Designing a helical minibinder against a bacterial HAD domain

How does a small protein hold on to a surface that is both acidic and greasy? Our target, a HAD domain-containing protein from Bacteroidota, presents loops rich in carboxylates beside exposed aromatic and aliphatic side chains. Burying a carboxylate is costly without a polar partner, while the nonpolar patches call for a close fit.

The target sequence: MQKIIFLDFDGVLNSGDNSRALSRLSFDDPAITNTFIAGFEFDERCVRWLTYIINSTGAKIVVSSSWRLNYTLEEMRAIWKHFNLPGELIGYTPFIDNEFAEIFDGAEIKPVERGKEIEMWLNRNKTDKYCIIDDDFDMLPNQIFVQTDPEFGLTYETAKLVVEYLTD

The starting binder, 78 residues with two helices: MKEEEFERELNRALSLVLFKARKQSNILRYLLRKALEAENPDEEKIEKILERMKQLGEETIKELMKKKDEVVEKYEAQ

Structures and binding outcomes alike are computed here, not measured. Each trial makes replacements in the binder and is compared with the best design so far.

Trial 1. We begin with Ala13→Lys in the first helix, where alanine has no steady contact with the target. The prediction is an equally good binder, and we keep the starting design. The lysine finds no lasting partner either, which probably explains the tie.

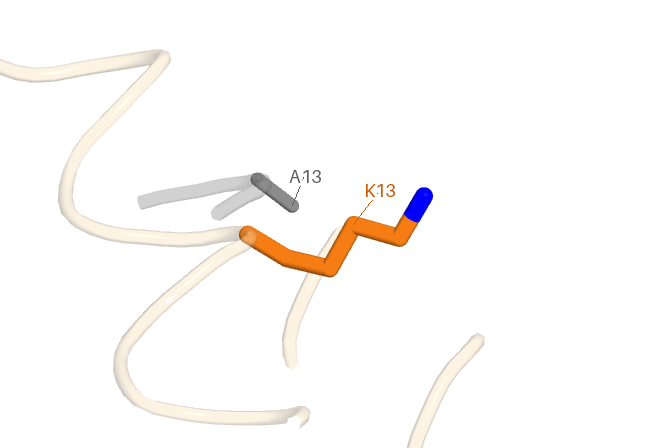
Ala13→Lys, with the old side chain gray and the new one orange; target residues, blue in these close-ups, are too distant to be drawn here. The close-ups each come from a single predicted structure, whose polar contacts are dashed; the text goes by what most predictions agree on, which may be fewer bonds.

Trial 2. Leu31→Tyr changes another first-helix residue that makes no steady contact. Introduced into this binder, it is a predicted improvement, and we carry it forward. Tyrosine lies against target Asp97, Phe100 and Ile103 and hydrogen-bonds to Asp97, which also gains a salt bridge from binder Lys34. The benefit likely comes from reaching a patch that leucine left unused.

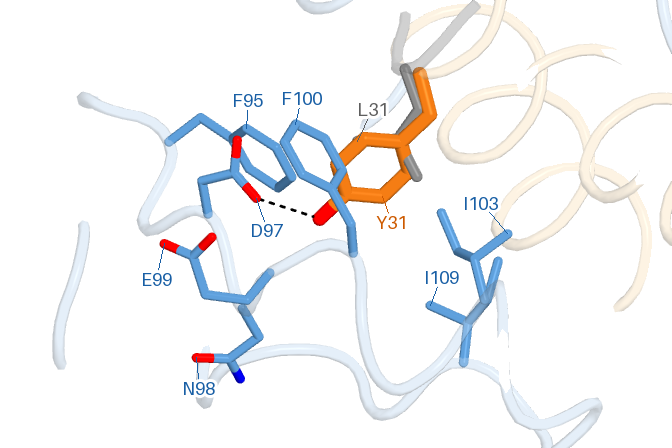
Leu31→Tyr near target Asp97, Phe100 and Ile103.

Trial 3. Now we combine Glu7→Asn, Ile27→Asn, Glu44→Tyr and Arg52→Trp. Neither glutamate engages the target; Ile27 rests on target Ile109, and Arg52, in the second helix, grazes Ile103 and Gly106. The variant is expected to fall short of the best design so far. Tryptophan settles on target Ile103 and Phe104, but Asn27 loses Ile109. That lost nonpolar contact may outweigh the gain, though we cannot separate the replacements.

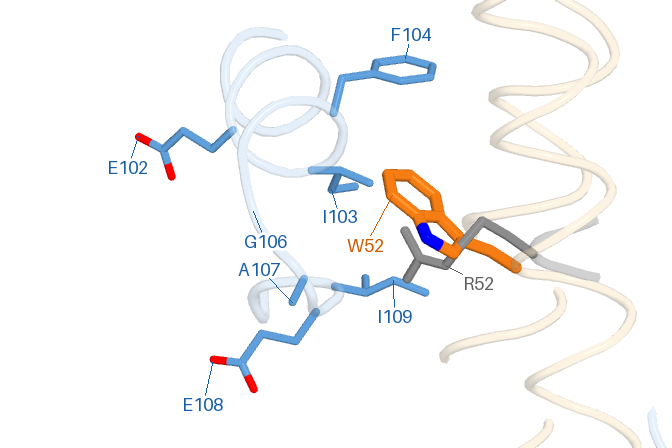
Arg52→Trp near target Ile103, Phe104 and Gly106.

Trial 4. Asn11→Gln lengthens a side chain that touches target Ser19 and Leu22 and hydrogen-bonds to the Ser19 backbone. The glutamine form is predicted to grip less tightly. Its hydrogen bond moves to the target's Asp17 backbone, and binder Tyr31 loses target Phe100. Perhaps the extra methylene nudges the helix out of place.

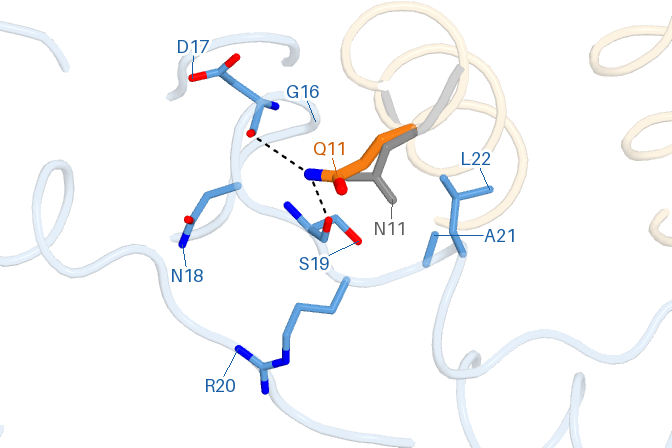
Asn11→Gln near target Asp17, Ser19 and Leu22.

Trial 5. Next come Arg8→Lys, Arg22→Ile, Lys45→Trp and Arg52→Lys. Arg22 forms salt bridges with target Asp10 and Glu41, bonds to the Ile37 backbone and leans on Trp67. Lys45 touches target Phe100 and Phe104, while Arg8 and Arg52 only brush the surface. Together, the replacements impair modelled binding. Ile22 contacts only target Phe40, and the binder shifts position. Losing the arginine's polar network is a plausible cause, despite new backbone hydrogen bonds from Lys52.

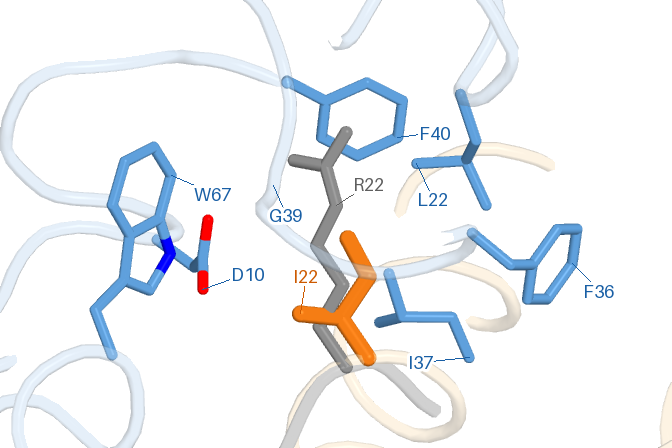
Arg22→Ile near target Asp10, Ile37, Phe40 and Trp67.

Trial 6. Consider Ser25→Leu, Asn26→Glu and Lys68→Glu. Ser25 touches target Ile37 and Lys68 touches Phe27; Asn26 sits against Ser66 and Trp67, hydrogen-bonding to Ser66. These replacements leave a much weaker predicted binder. Leu25 and Glu68 lose contact, and Glu26 gives up Trp67 and the Ser66 bond while gaining one to target Asn70. Any of these losses could contribute.

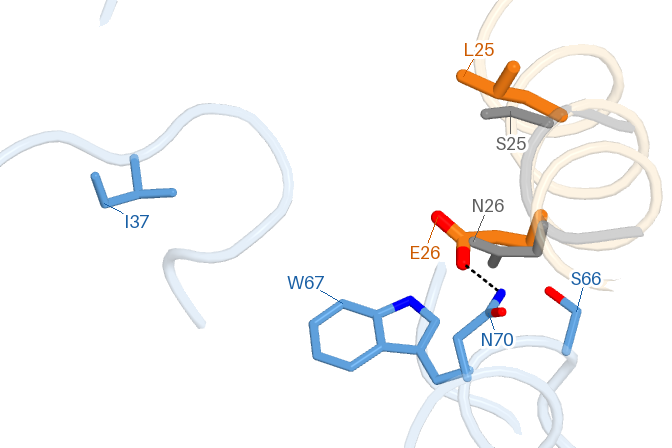
Asn26→Glu and Ser25→Leu near target Ile37, Ser66, Trp67 and Asn70.

Trial 7. We try Leu28→Gln, Arg29→Lys and Arg52→Ala. Leu28 covers target Ile109, Arg29 lies along Asn70, and Arg52 skims Ile103 and Gly106. The set is a setback for computed binding. Gln28 has no steady contact, and Lys29 and Ala52 hardly reach the target. Uncovering nonpolar Ile109 may be part of the cost.

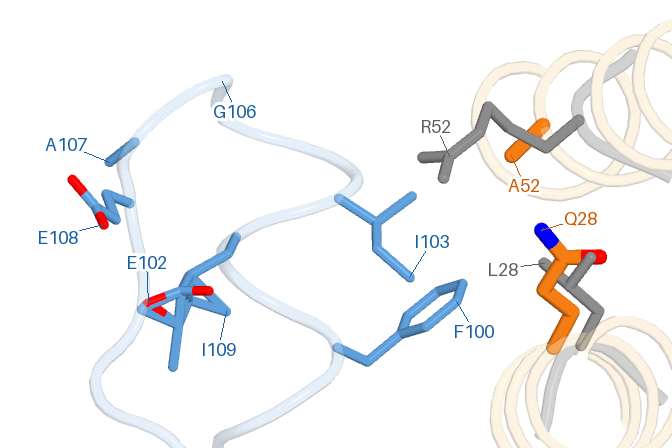
Arg52→Ala and Leu28→Gln near target Ile103, Gly106 and Ile109.

Trial 8. Here we make Glu7→Ile, Asn26→Tyr, Ile27→Thr and Lys48→Leu. Glu7 is free of the target, Asn26 bonds to target Ser66, Ile27 meets Ile109, and Lys48 meets Phe104. The variant is expected to fall far short of the best design so far. Leu48 keeps its contact, but Tyr26 loses the Ser66 bond and Thr27 loses Ile109. Both losses echo earlier trials, which makes them suspects without isolating either.

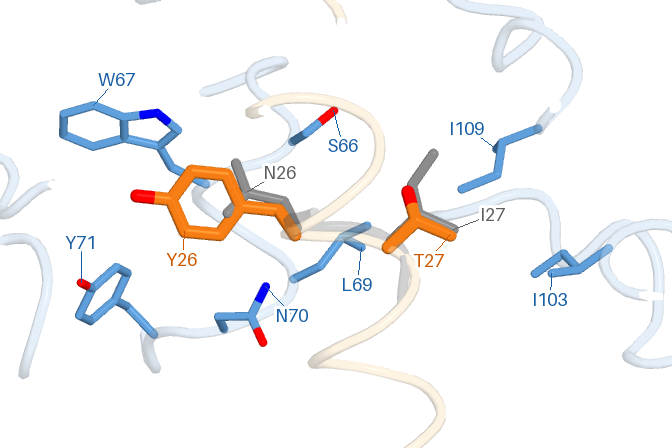
Asn26→Tyr and Ile27→Thr near target Ser66, Trp67, Asn70 and Ile109.

Trial 9. Ser25→Phe puts a large ring where serine touches target Ile37. This form grips less tightly in the prediction. Phenylalanine still touches Ile37, but binder Ser15 and Lys68 lose target Gly16 and Phe27, respectively. Bulk here may disturb how the helices sit.

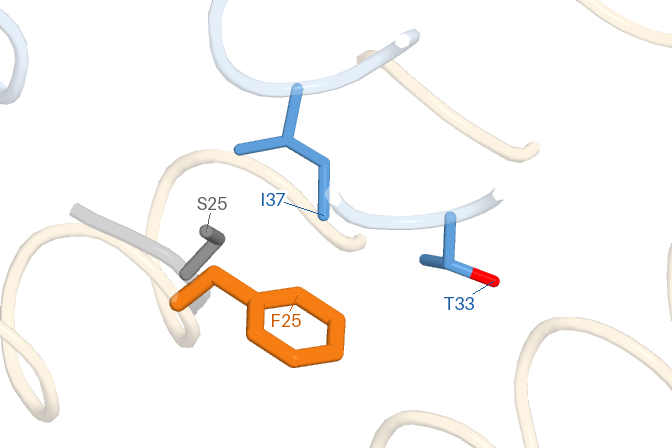
Ser25→Phe beside target Thr33 and Ile37.

Trial 10. We combine Ala13→Lys, Leu16→Val, Gln24→Lys and Lys68→His. Ala13 has no partner, Leu16 touches target Pro150, Gln24 hydrogen-bonds to Glu108, and Lys68 touches Phe27. Swapped in together, they boost predicted binding, and all are carried forward. Lys13 now forms a salt bridge with target Glu151, Val16 touches Pro150 and Glu151, Lys24 lies on Ile109, and His68 loses contact. Since Lys13 made no difference in trial 1, any benefit from it seems to depend on its surroundings, perhaps the smaller valine.

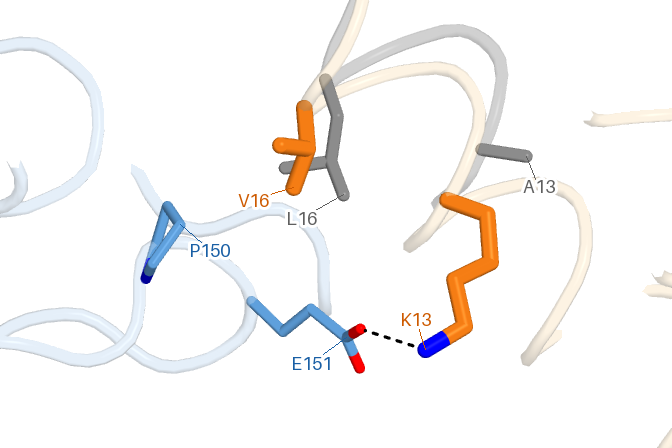
Leu16→Val and Ala13→Lys beside target Pro150 and Glu151.

Trial 11. Tyr31→Lys removes a ring that contacts target Phe95, Asp97, Phe100 and Ile103 and hydrogen-bonds to Asp97. This leaves a binder predicted to be about as good, so tyrosine stays. Lysine forms salt bridges with target Asp97 and Glu102, suggesting that charge pairing can substitute for aromatic packing here.

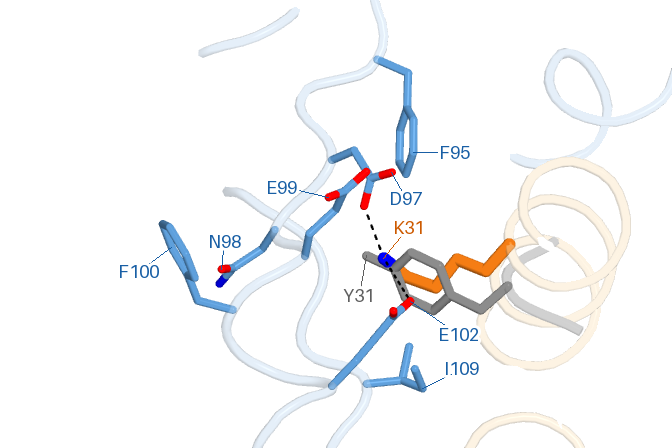
Tyr31→Lys near target Asp97, Phe100 and Glu102.

Trial 12. Phe19→Met alters the residue nestled against target Asp10, Gly11, Asn14, Ser15 and Gly16. The replacement is neutral for modelled binding, and we keep phenylalanine. Methionine covers much the same surface, trading target Gly16 for Pro150, so a flexible nonpolar chain apparently serves as well.

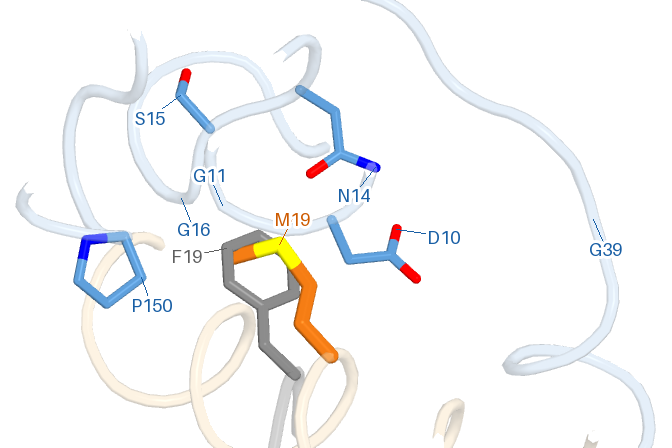
Phe19→Met near target Asp10, Gly11, Asn14, Ser15 and Pro150.

Trial 13. Take Phe19→Tyr, Tyr31→His and Arg33→Leu. Phe19 occupies that same hollow, Tyr31 spans the target patch around Asp97, and Arg33 hydrogen-bonds to the target's Leu69 backbone. We expect this variant to bind less well than the best design so far. Tyr19 adds hydrogen bonds to target Asn14 and Ser15, and His31 bonds to Glu102. However, Leu33 makes no contact and binder Tyr30 loses its backbone bond to target Asn70, losses that may outweigh the additions.

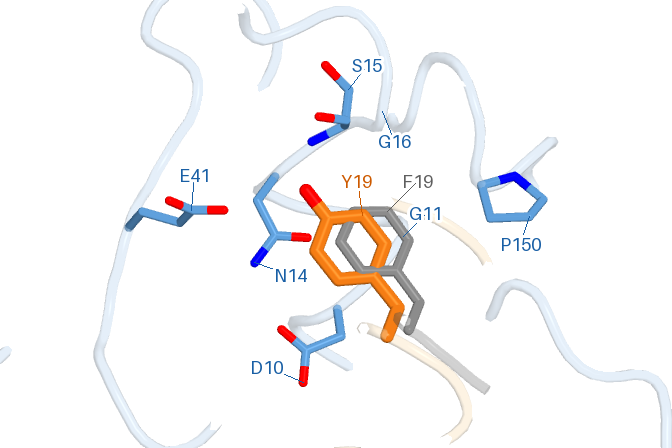
Phe19→Tyr near target Asp10, Asn14 and Ser15.

Trial 14. Lys13→Ala and Val16→Leu restore starting residues, alongside Ile27→Tyr. Lys13 pairs with target Glu151, Val16 touches Pro150 and Glu151, and Ile27 now touches Pro111. This form is predicted to grip far less tightly. Both restored residues lose Glu151, and although Tyr27 spreads onto target Ser66, Leu69 and Phe95, binder Tyr30 loses its bond to Asn70. Crowding by the ring and the lost salt bridge are both possible causes.

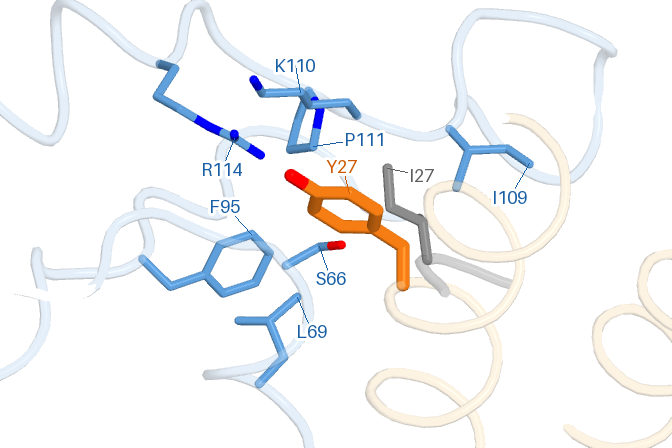
Ile27→Tyr near target Ser66, Leu69, Phe95 and Pro111.

Trial 15. Now we make Arg12→Leu, Tyr31→Trp and Lys45→Phe. Arg12 bridges target Asp17 and Glu151 and touches Phe152, Tyr31 bonds to Asp97, and Lys45 rests on Phe104. The combination severely impairs computed binding. All the new side chains touch the target, but the Arg12 salt bridges and the Asp97 hydrogen bond are gone. Setting leucine between carboxylates is probably costly, though it is not tested alone.

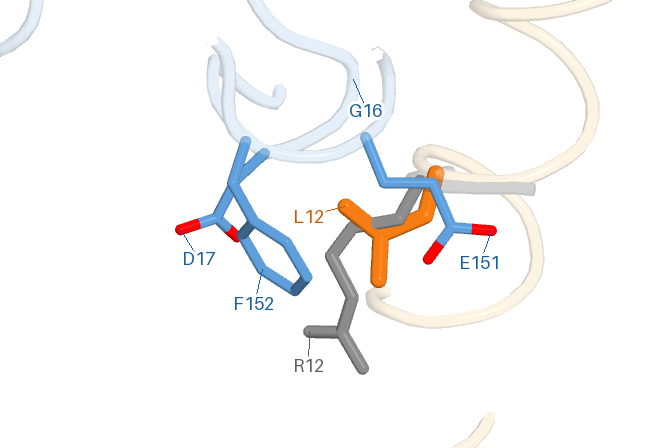
Arg12→Leu near target Asp17, Glu151 and Phe152.

Trial 16. Lys45→Pro changes a second-helix residue lying on target Phe104. It leaves an equally good binder by prediction, and lysine stays. Proline only skims target Phe100 and Phe104, which suggests this contact contributes little.

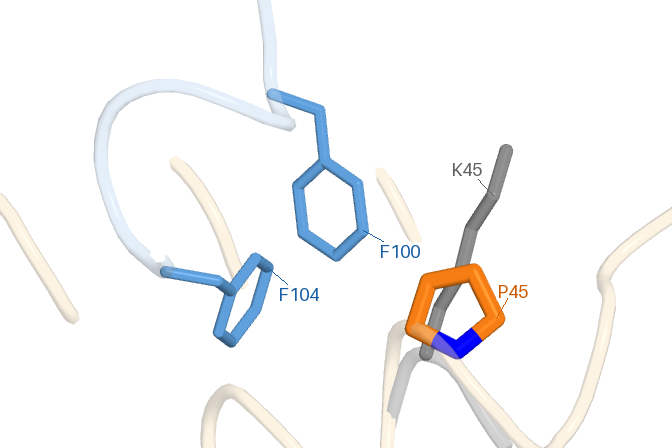
Lys45→Pro beside target Phe100 and Phe104.

Trial 17. We try Met1→Ser, Ser15→Val and Glu47→Lys. Met1 and Glu47 have no steady contact; binder Ser15 touches target Gly16 and hydrogen-bonds to Ser19. The set is a predicted improvement, and we keep it. Val15 fits against target Gly16, Ala21 and Leu22, and binder Lys23 gains salt bridges to target Asp8 and Asp135. Valine's nonpolar fit is a likely contributor, but Ser1 and Lys47, though out of contact, could act indirectly.

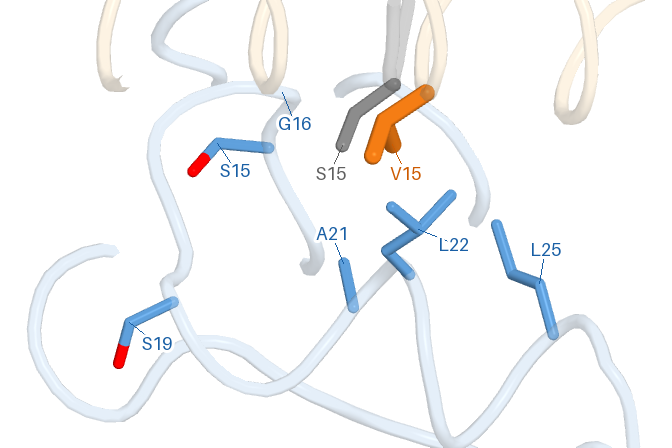
Ser15→Val near target Gly16, Ser19, Ala21 and Leu22.

The best design overall combines the replacements from trials 2, 10 and 17. It is predicted to bind far better than the start, with a confidently modelled interface.

Its sequence: SKEEEFERELNRKLVVVLFKARKKSNILRYYLRKALEAENPDEEKIKKILERMKQLGEETIKELMKKHDEVVEKYEAQ

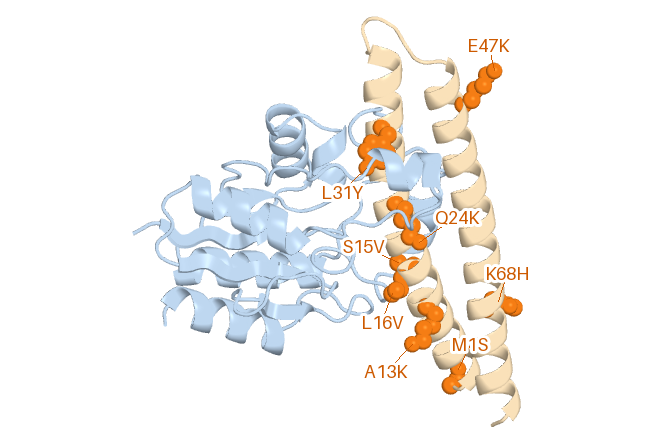
The final complex, with the target pale blue, the binder pale orange and side chains that differ from the start as orange spheres.

So what does this target want? The predictions favor a first helix that meets acids with positive charge: binder Arg12 at target Asp17 and Glu151, Lys13 at Glu151, and Lys23 at Asp8 and Asp135. They favor compact nonpolar residues at binder positions 15 and 16, phenylalanine or methionine at 19, and aliphatic Ile27 and Leu28 over target Ile109. Position 31 takes tyrosine or lysine, either able to reach the target's carboxylates. Binder Asn26, Arg22 and Arg33 supply hydrogen bonds that seem worth keeping, while position 45 in the second helix looks more forgiving.

The predictions argue against lengthening binder Asn11 or adding bulk at Ser25. Less certainly, because those replacements came in groups, they argue against trading the interface arginines for nonpolar residues, replacing Asn26, or making positions 27 and 28 polar.